Minibinder design against a DUF4252 domain-containing protein

The target is a DUF4252 domain-containing protein from Bacteroidota.

Target sequence: MKIKRKILLATILCCFTAMLSRAQNELSIQEVFTQYGKQRGVIMVELRGESFDDYEFSLFKSITVKDNAKAVDFIRQCIEKDRQNAKKIKEVTVNGVVQSVFLELPKHGKVSRVILFNEYTKLPSKVTLVYIESETESDDILKVILKKK

Starting binder sequence: QKISKRAKKKIIAVIHIGIWIAKSIKFKLENGEEVDIDFKDEDNIKIKIGGKEYSEDEFEKLVNQ

Here is the predicted structure of the unmutated complex.
Amino acid sequence: MKIKRKILLATILCCFTAMLSRAQNELSIQEVFTQYGKQRGVIMVELRGESFDDYEFSLFKSITVKDNAKAVDFIRQCIEKDRQNAKKIKEVTVNGVVQSVFLELPKHGKVSRVILFNEYTKLPSKVTLVYIESETESDDILKVILKKK
Amino acid sequence: QKISKRAKKKIIAVIHIGIWIAKSIKFKLENGEEVDIDFKDEDNIKIKIGGKEYSEDEFEKLVNQ
Repeated sequence: MKIKRKILLATILCCFTAMLSRAQNELSIQEVFTQYGKQRGVIMVELRGESFDDYEFSLFKSITVKDNAKAVDFIRQCIEKDRQNAKKIKEVTVNGVVQSVFLELPKHGKVSRVILFNEYTKLPSKVTLVYIESETESDDILKVILKKK
Repeated sequence: QKISKRAKKKIIAVIHIGIWIAKSIKFKLENGEEVDIDFKDEDNIKIKIGGKEYSEDEFEKLVNQ
């Protein structure tokens, strides 16, 4: 068997995956999960292909941080970077501080991408960042969020 | 009753999205147990699983073990 055929096939596959990876521009908020996801006291969840009742996700990622101003500042900076490419933005601001954010990002293929940020009102301070991918055009979660906010 | 690691993650996910979309959510786990989550007060979220009630903080402790 000639090793050149295996190398050629592997090269072609690597080129396809590299092209797909480049087309899926990395969101800044992904660094939040990387830097804070394993810290003590942090609740991090990653689920794929999950659903509850009427809502389906191809990817669900969330992180909750409690009483950590440095992490909150970093999360807010990442949101501001990703905000620049958002299709739809909804915010609630209290006393000049953004308390909640909904960002709908441009679709990547059939994949809808959504970022949610919320700061709880109780003390000590607690924030939650959610990232959702959904592969359907009729994302009922986006419709519900858009109606309520 | 022992709550599986997968069920714990799903309940956390529902809590995090539920504050955006509903005042309460009901669903069933894979083992048939019903979960009822009340989001009426963001600072006092209540999770009922098979008749046992947890606060959000109590449930998070189960997740972190």

Every structure and binding effect described here comes from computational prediction, and none has been measured.

Trial 1. The starting design, our first reference, receives F to L at position 27, E to D at position 42 and D to F at position 43. Binder F27 only grazes target D53, while the loop residues E42 and D43 hydrogen-bond to target N118 and to T121 and K122, respectively. The result is a large predicted loss. L27 makes no lasting contact, D42 pairs with target K149, and F43 rests against target Y120. Losing the loop's hydrogen bonds may be the cost, though no substitution is tested alone.

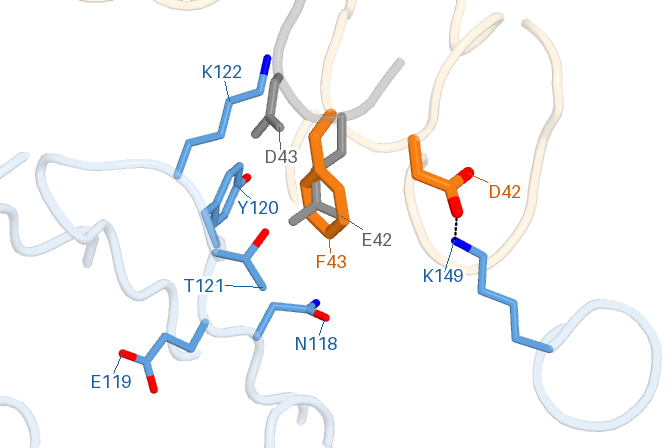
Positions 43 (D to F) and 42 (E to D) with target N118, Y120, T121, K122 and K149; old side chains are gray, new ones orange and target residues blue. Only one of the repeated predictions is pictured each time, with dashes for its possible hydrogen bonds; only those that persist from model to model count as bonds in the text.

Trial 2. The substitutions are W to F at position 20, D to N at position 43 and E to Y at position 56. W20, in the binder's first helix, lies against target S100, V101, F102, L116 and I145. D43 bonds to target T121 and K122, and E56, in the second helix, to target Y120 and K126. A large predicted loss follows. F20 finds target L116, F117, N118 and I145, and N43 keeps the T121 bond, but Y56 forms no salt bridge with K126. Removing acids near target lysines plausibly contributes.

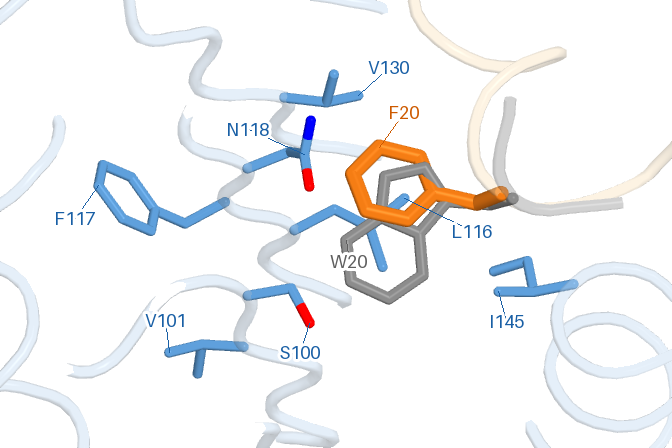
W to F at position 20, with target S100, V101, L116, F117, N118 and I145.

Trial 3. This trial combines A to M at position 13, W to F at position 20 and N to Q at position 64. Binder A13 touches only target F60, W20 occupies the patch around target F102 and L116, and N64 skims target G41 to I43. Together they bring a predicted gain and become the reference. M13 reaches target L47, E50, F57 and F60, F20 contacts F102 and L116 to N118, and Q64 hydrogen-bonds to the G41 backbone. Methionine probably fills hydrophobic space that alanine leaves empty, but credit belongs to the set. F20 evidently need not cause a loss like that of trial 2.

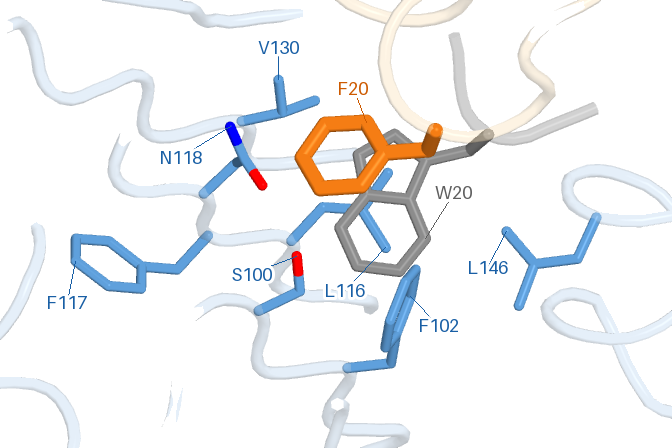
W to F at position 20, with target F102, L116, F117 and N118.

Trial 4. Next come E to W at position 42, E to D at position 60 and Q to F at position 64. Binder E42 brushes target Y120, E60 forms a salt bridge with target K66, and Q64 bonds to the target G41 backbone. The combination gives a predicted loss. W42 meets Y120 and F64 covers G41 to I43, but the K66 and G41 bonds disappear. Aspartate may be too short to reach the lysine, and a phenyl ring cannot replace glutamine's hydrogen bond.

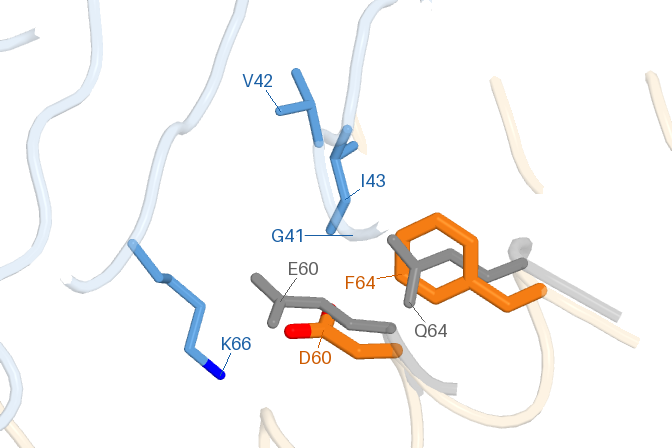
Q to F at position 64 and E to D at position 60, with target G41, V42, I43 and K66.

Trial 5. The single substitution is I to Y at position 21, just past the binder's first helix, where isoleucine contacts target F52 and I145. This yields a predicted gain, and Y21 joins the reference. The tyrosine lies against target L146 and K147. Its longer, flat side chain probably suits the leucine and the hydrocarbon stem of the lysine, although contacts also rearrange around the binder loop at positions 42 and 43.

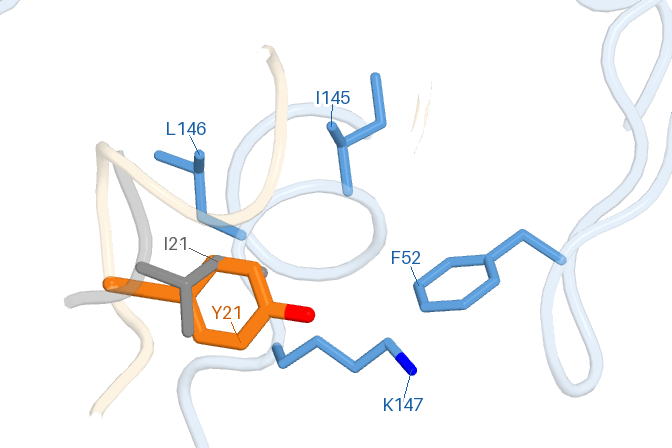
I to Y at position 21, with target F52, I145, L146 and K147.

Trial 6. The binder's N-terminal residue, which has no persistent target contact, changes from Q to S at position 1. Predicted binding is essentially unchanged, and the reference stays. Serine is equally uninvolved, consistent with a position outside the interface.

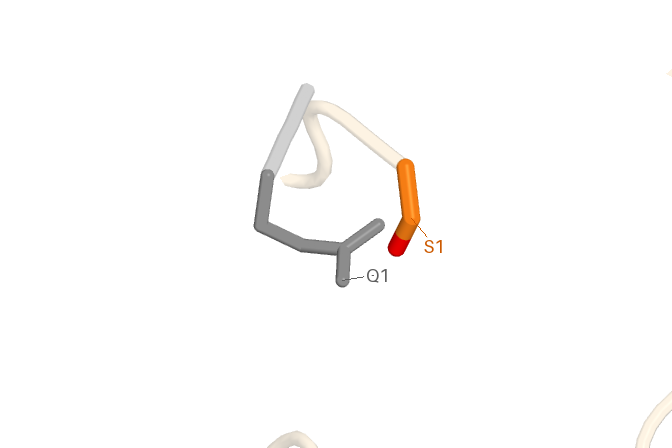
Q to S at position 1, with the old binder laid onto the new pose and no target residue near enough to draw.

Trial 7. Here the substitution is H to Q at position 16. This first-helix histidine hydrogen-bonds to target S62 and T64 and presses against S62 and T128, all on strands. The outcome is a predicted loss. Q16 keeps both hydrogen bonds but loses the packing against S62, and binder F20 slips away from target F102 and F117. The ring's shape therefore seems to matter along with its polar atoms.

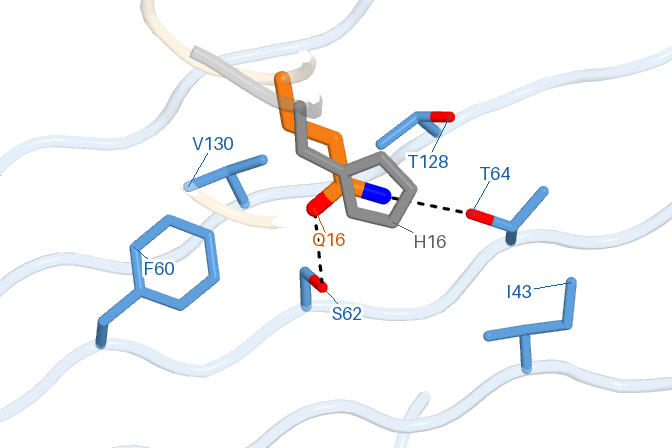
H to Q at position 16, with target S62, T64 and T128.

Trial 8. This trial makes I to P at position 12, where the binder's first helix sits against target I43 and V45. The predicted loss is large. P12 hardly reaches either residue, and binder K9 and K10 lose contacts with target V45 and E50. Proline lacks the backbone NH needed for helical hydrogen bonding, so it likely disturbs the helix as well as removing hydrophobic contact.

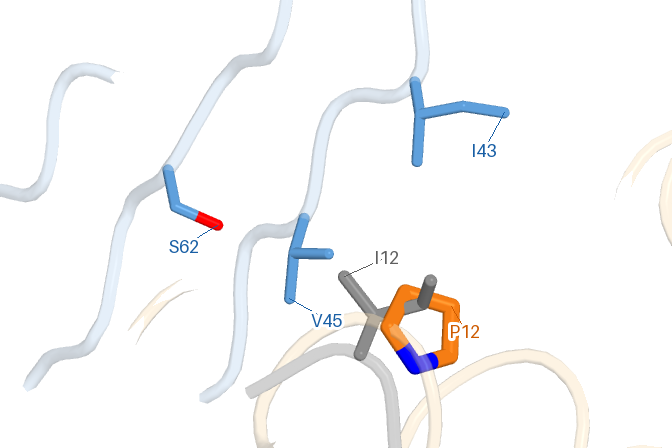
I to P at position 12, with target I43 and V45.

Trial 9. On the binder's first strand, I to F at position 25 replaces a side chain touching target F52. A predicted loss results. F25 still touches F52 and gains no partner, while contacts reshuffle around target N118 and Y120. These changes offer no clear explanation.

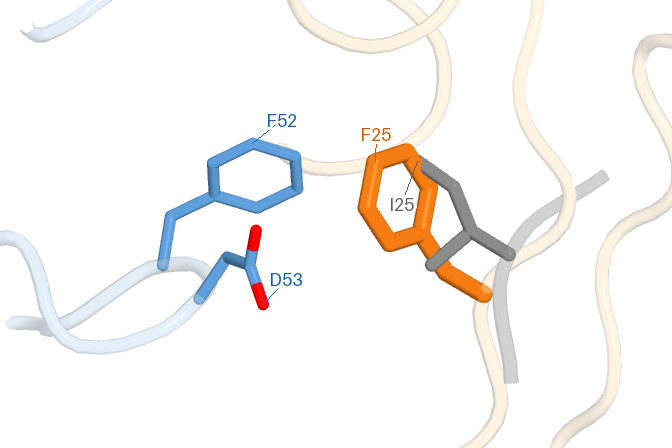
I to F at position 25, with target F52 and D53.

Trial 10. The substitutions are I to V at position 12, M to F at position 13 and E to M at position 42. Binder I12 contacts target I43 and V45, M13 spans target L47, E50, F57 and F60, and E42 now hydrogen-bonds to target N118. The design shows a predicted loss. V12 keeps its partners and F13 adds target F52, but M42 gives up the N118 bond. Binder V14 also loses F52, and R6 its salt bridge to target E50. The rigid ring may displace its neighbours, though the effects cannot be separated.

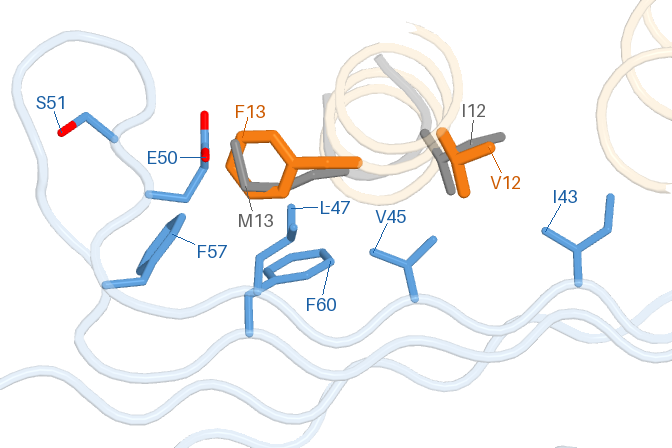
M to F at position 13 and I to V at position 12, with target I43, V45, L47, E50, F57 and F60.

Trial 11. This trial pairs D to E at position 43 with E to S at position 56. In the reference, binder D43 lies against target K122, and E56 forms salt bridges with K122 and K126. The pair produces a predicted loss. E43 keeps its contact, whereas the short, neutral S56 only grazes K126. The missing charge pairing is a likely contributor, echoing trial 2.

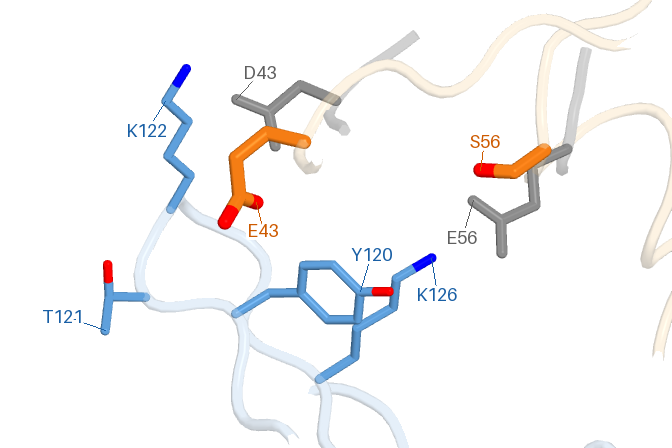
D to E at position 43 and E to S at position 56, with target Y120, K122 and K126.

Trial 12. The first helix receives I to M at position 12 and V to Y at position 14. Binder I12 touches target I43 and V45, and V14 touches target F52. This is a predicted gain, and both substitutions enter the reference. M12 keeps only V45, while Y14 retains F52 and hydrogen-bonds to the side chain and backbone of target D53. Binder K10 also gains a bond to target S51. Tyrosine seems well matched to an aromatic residue beside an acid, but its effect is not isolated from that of M12.

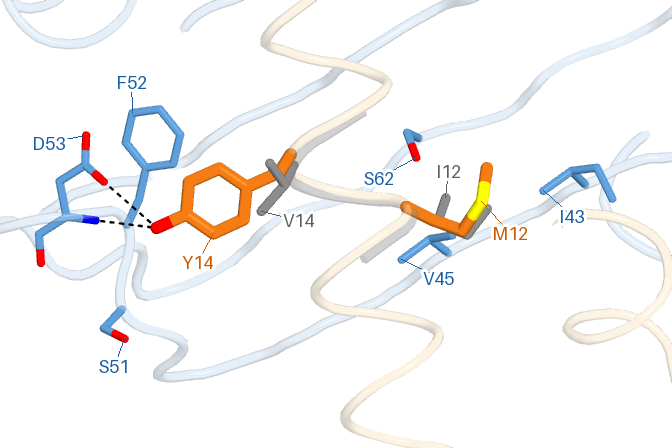
I to M at position 12 and V to Y at position 14, with target I43, V45, F52 and D53.

Trial 13. The substitution is M to F at position 12, where methionine rests on target V45. It brings a large predicted loss. F12 touches both V45 and target I43, yet the hydrogen bonds from binder K10 to target S51 and from Y14 to the D53 side chain vanish. A bulky, rigid ring may keep the helix from seating as it does with an aliphatic side chain.

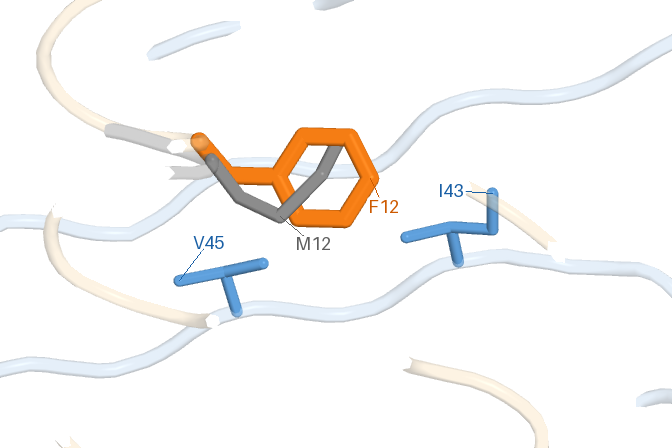
M to F at position 12, with target I43 and V45.

Trial 14. This trial applies I to R at position 17, D to F at position 43 and E to P at position 60. Binder I17 nestles among target F52, F57, F60 and I132, D43 bonds to target Y120 and K122, and E60 pairs with target K66. The prediction is a large loss. The binder settles in a different position, with R17 keeping only F60 and bonding to the target I145 backbone. F43 and P60 form no salt bridges. A charge in a hydrophobic pocket, the missing acids and a proline in the second helix could each contribute.

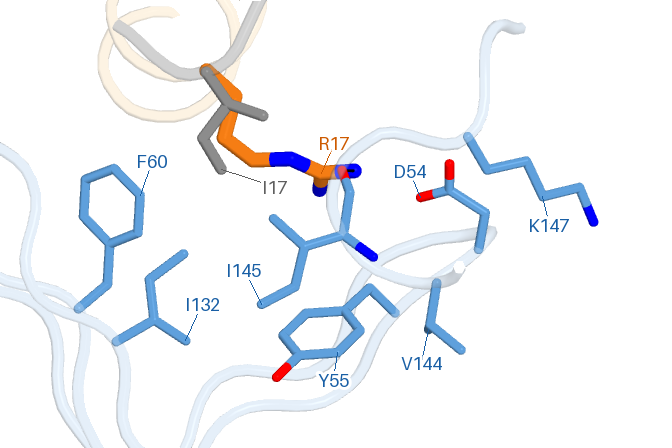
I to R at position 17, with target Y55, F60, I132 and I145.

Trial 15. The substitutions are M to F at position 13, Y to L at position 21 and E to I at position 60. Binder M13 spans target L47, E50, F52, F57 and F60, Y21 lies against target L146 and K147, and E60 pairs with target K66. A large predicted loss ensues, and the binder moves on the target. F13 leaves L47 and E50 and picks up Y55, L21 turns to Y55 and I145, and I60 cannot form the salt bridge. Several anchors change together, so none can be blamed alone.

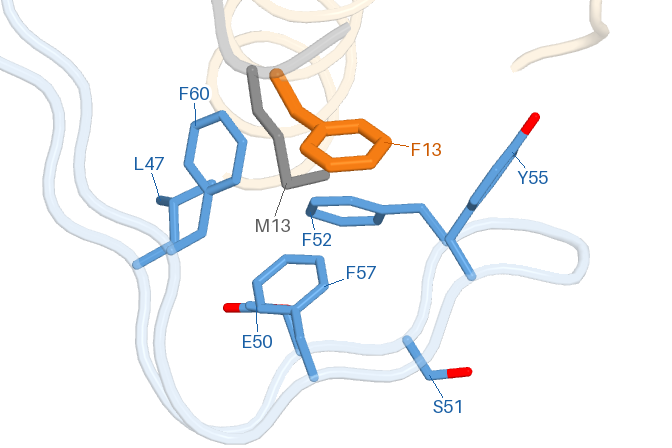
M to F at position 13, with target L47, E50, F52, Y55, F57 and F60.

Trial 16. The substitution I to A at position 17 shortens the side chain lying among target F52, F57, F60 and I132. It registers as a predicted loss. A17 retains F52 and F60 but no longer reaches F57 or I132. Read alongside trial 14, this suggests that the pocket needs a side chain both nonpolar and large enough to fill it.

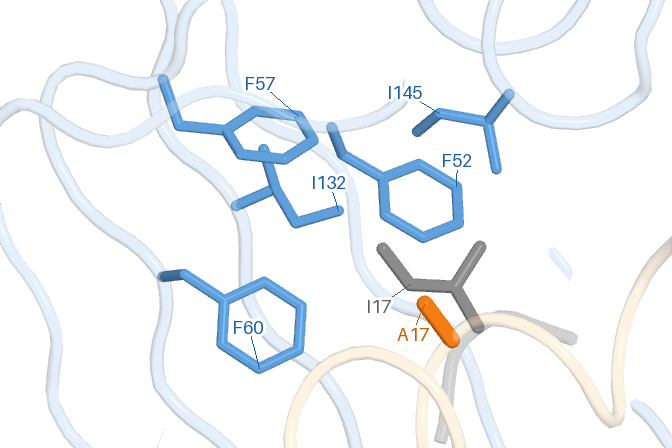
I to A at position 17, with target F52, F57, F60 and I132.

The best design overall is the reference from trial 12. It carries M12, M13, Y14, F20, Y21 and Q64, and shows a large predicted gain over the start, with a confidently modelled interface.

Final binder sequence: QKISKRAKKKIMMYIHIGIFYAKSIKFKLENGEEVDIDFKDEDNIKIKIGGKEYSEDEFEKLVQQ

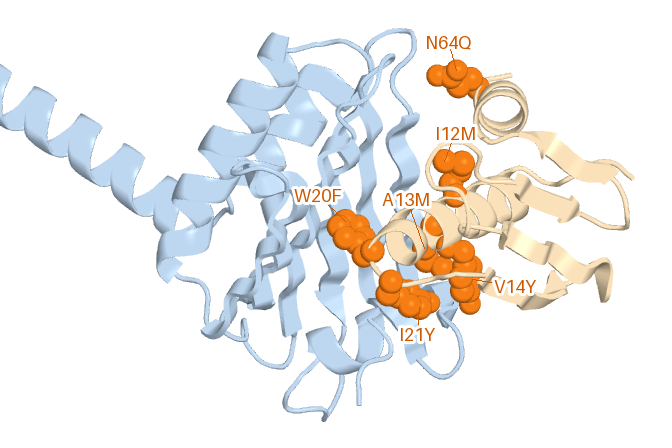
The final complex, with the target pale blue, the binder pale orange and side chains that differ from the start as orange spheres.

The predictions favor a first helix that lays fitted hydrophobic side chains across the target's strands: M12 on V45, M13 and I17 in the patch around F52, F57 and F60, and F20 by F102 and L116. Rings with polar groups complete this face, with binder H16 at target S62 and T64, Y14 at F52 and D53, and Y21 at L146 and K147. Single substitutions support the choices at positions 12, 16, 17 and 21; those at 13, 14, 20 and 64 rest on combinations.

Around this core, the predictions favor complementary charges. Binder R6 and K10 meet target E50, while binder D43, E56, D57 and E60 meet target K122, K126 and K66, and Q64 bonds to the target backbone at V42. They disfavor proline or phenylalanine at position 12, glutamine at 16, alanine at 17 and phenylalanine at 25. Less certainly, since these appear only in combinations, they also disfavor phenylalanine at 13, arginine at 17 and replacing the acids at 43, 56 and 60.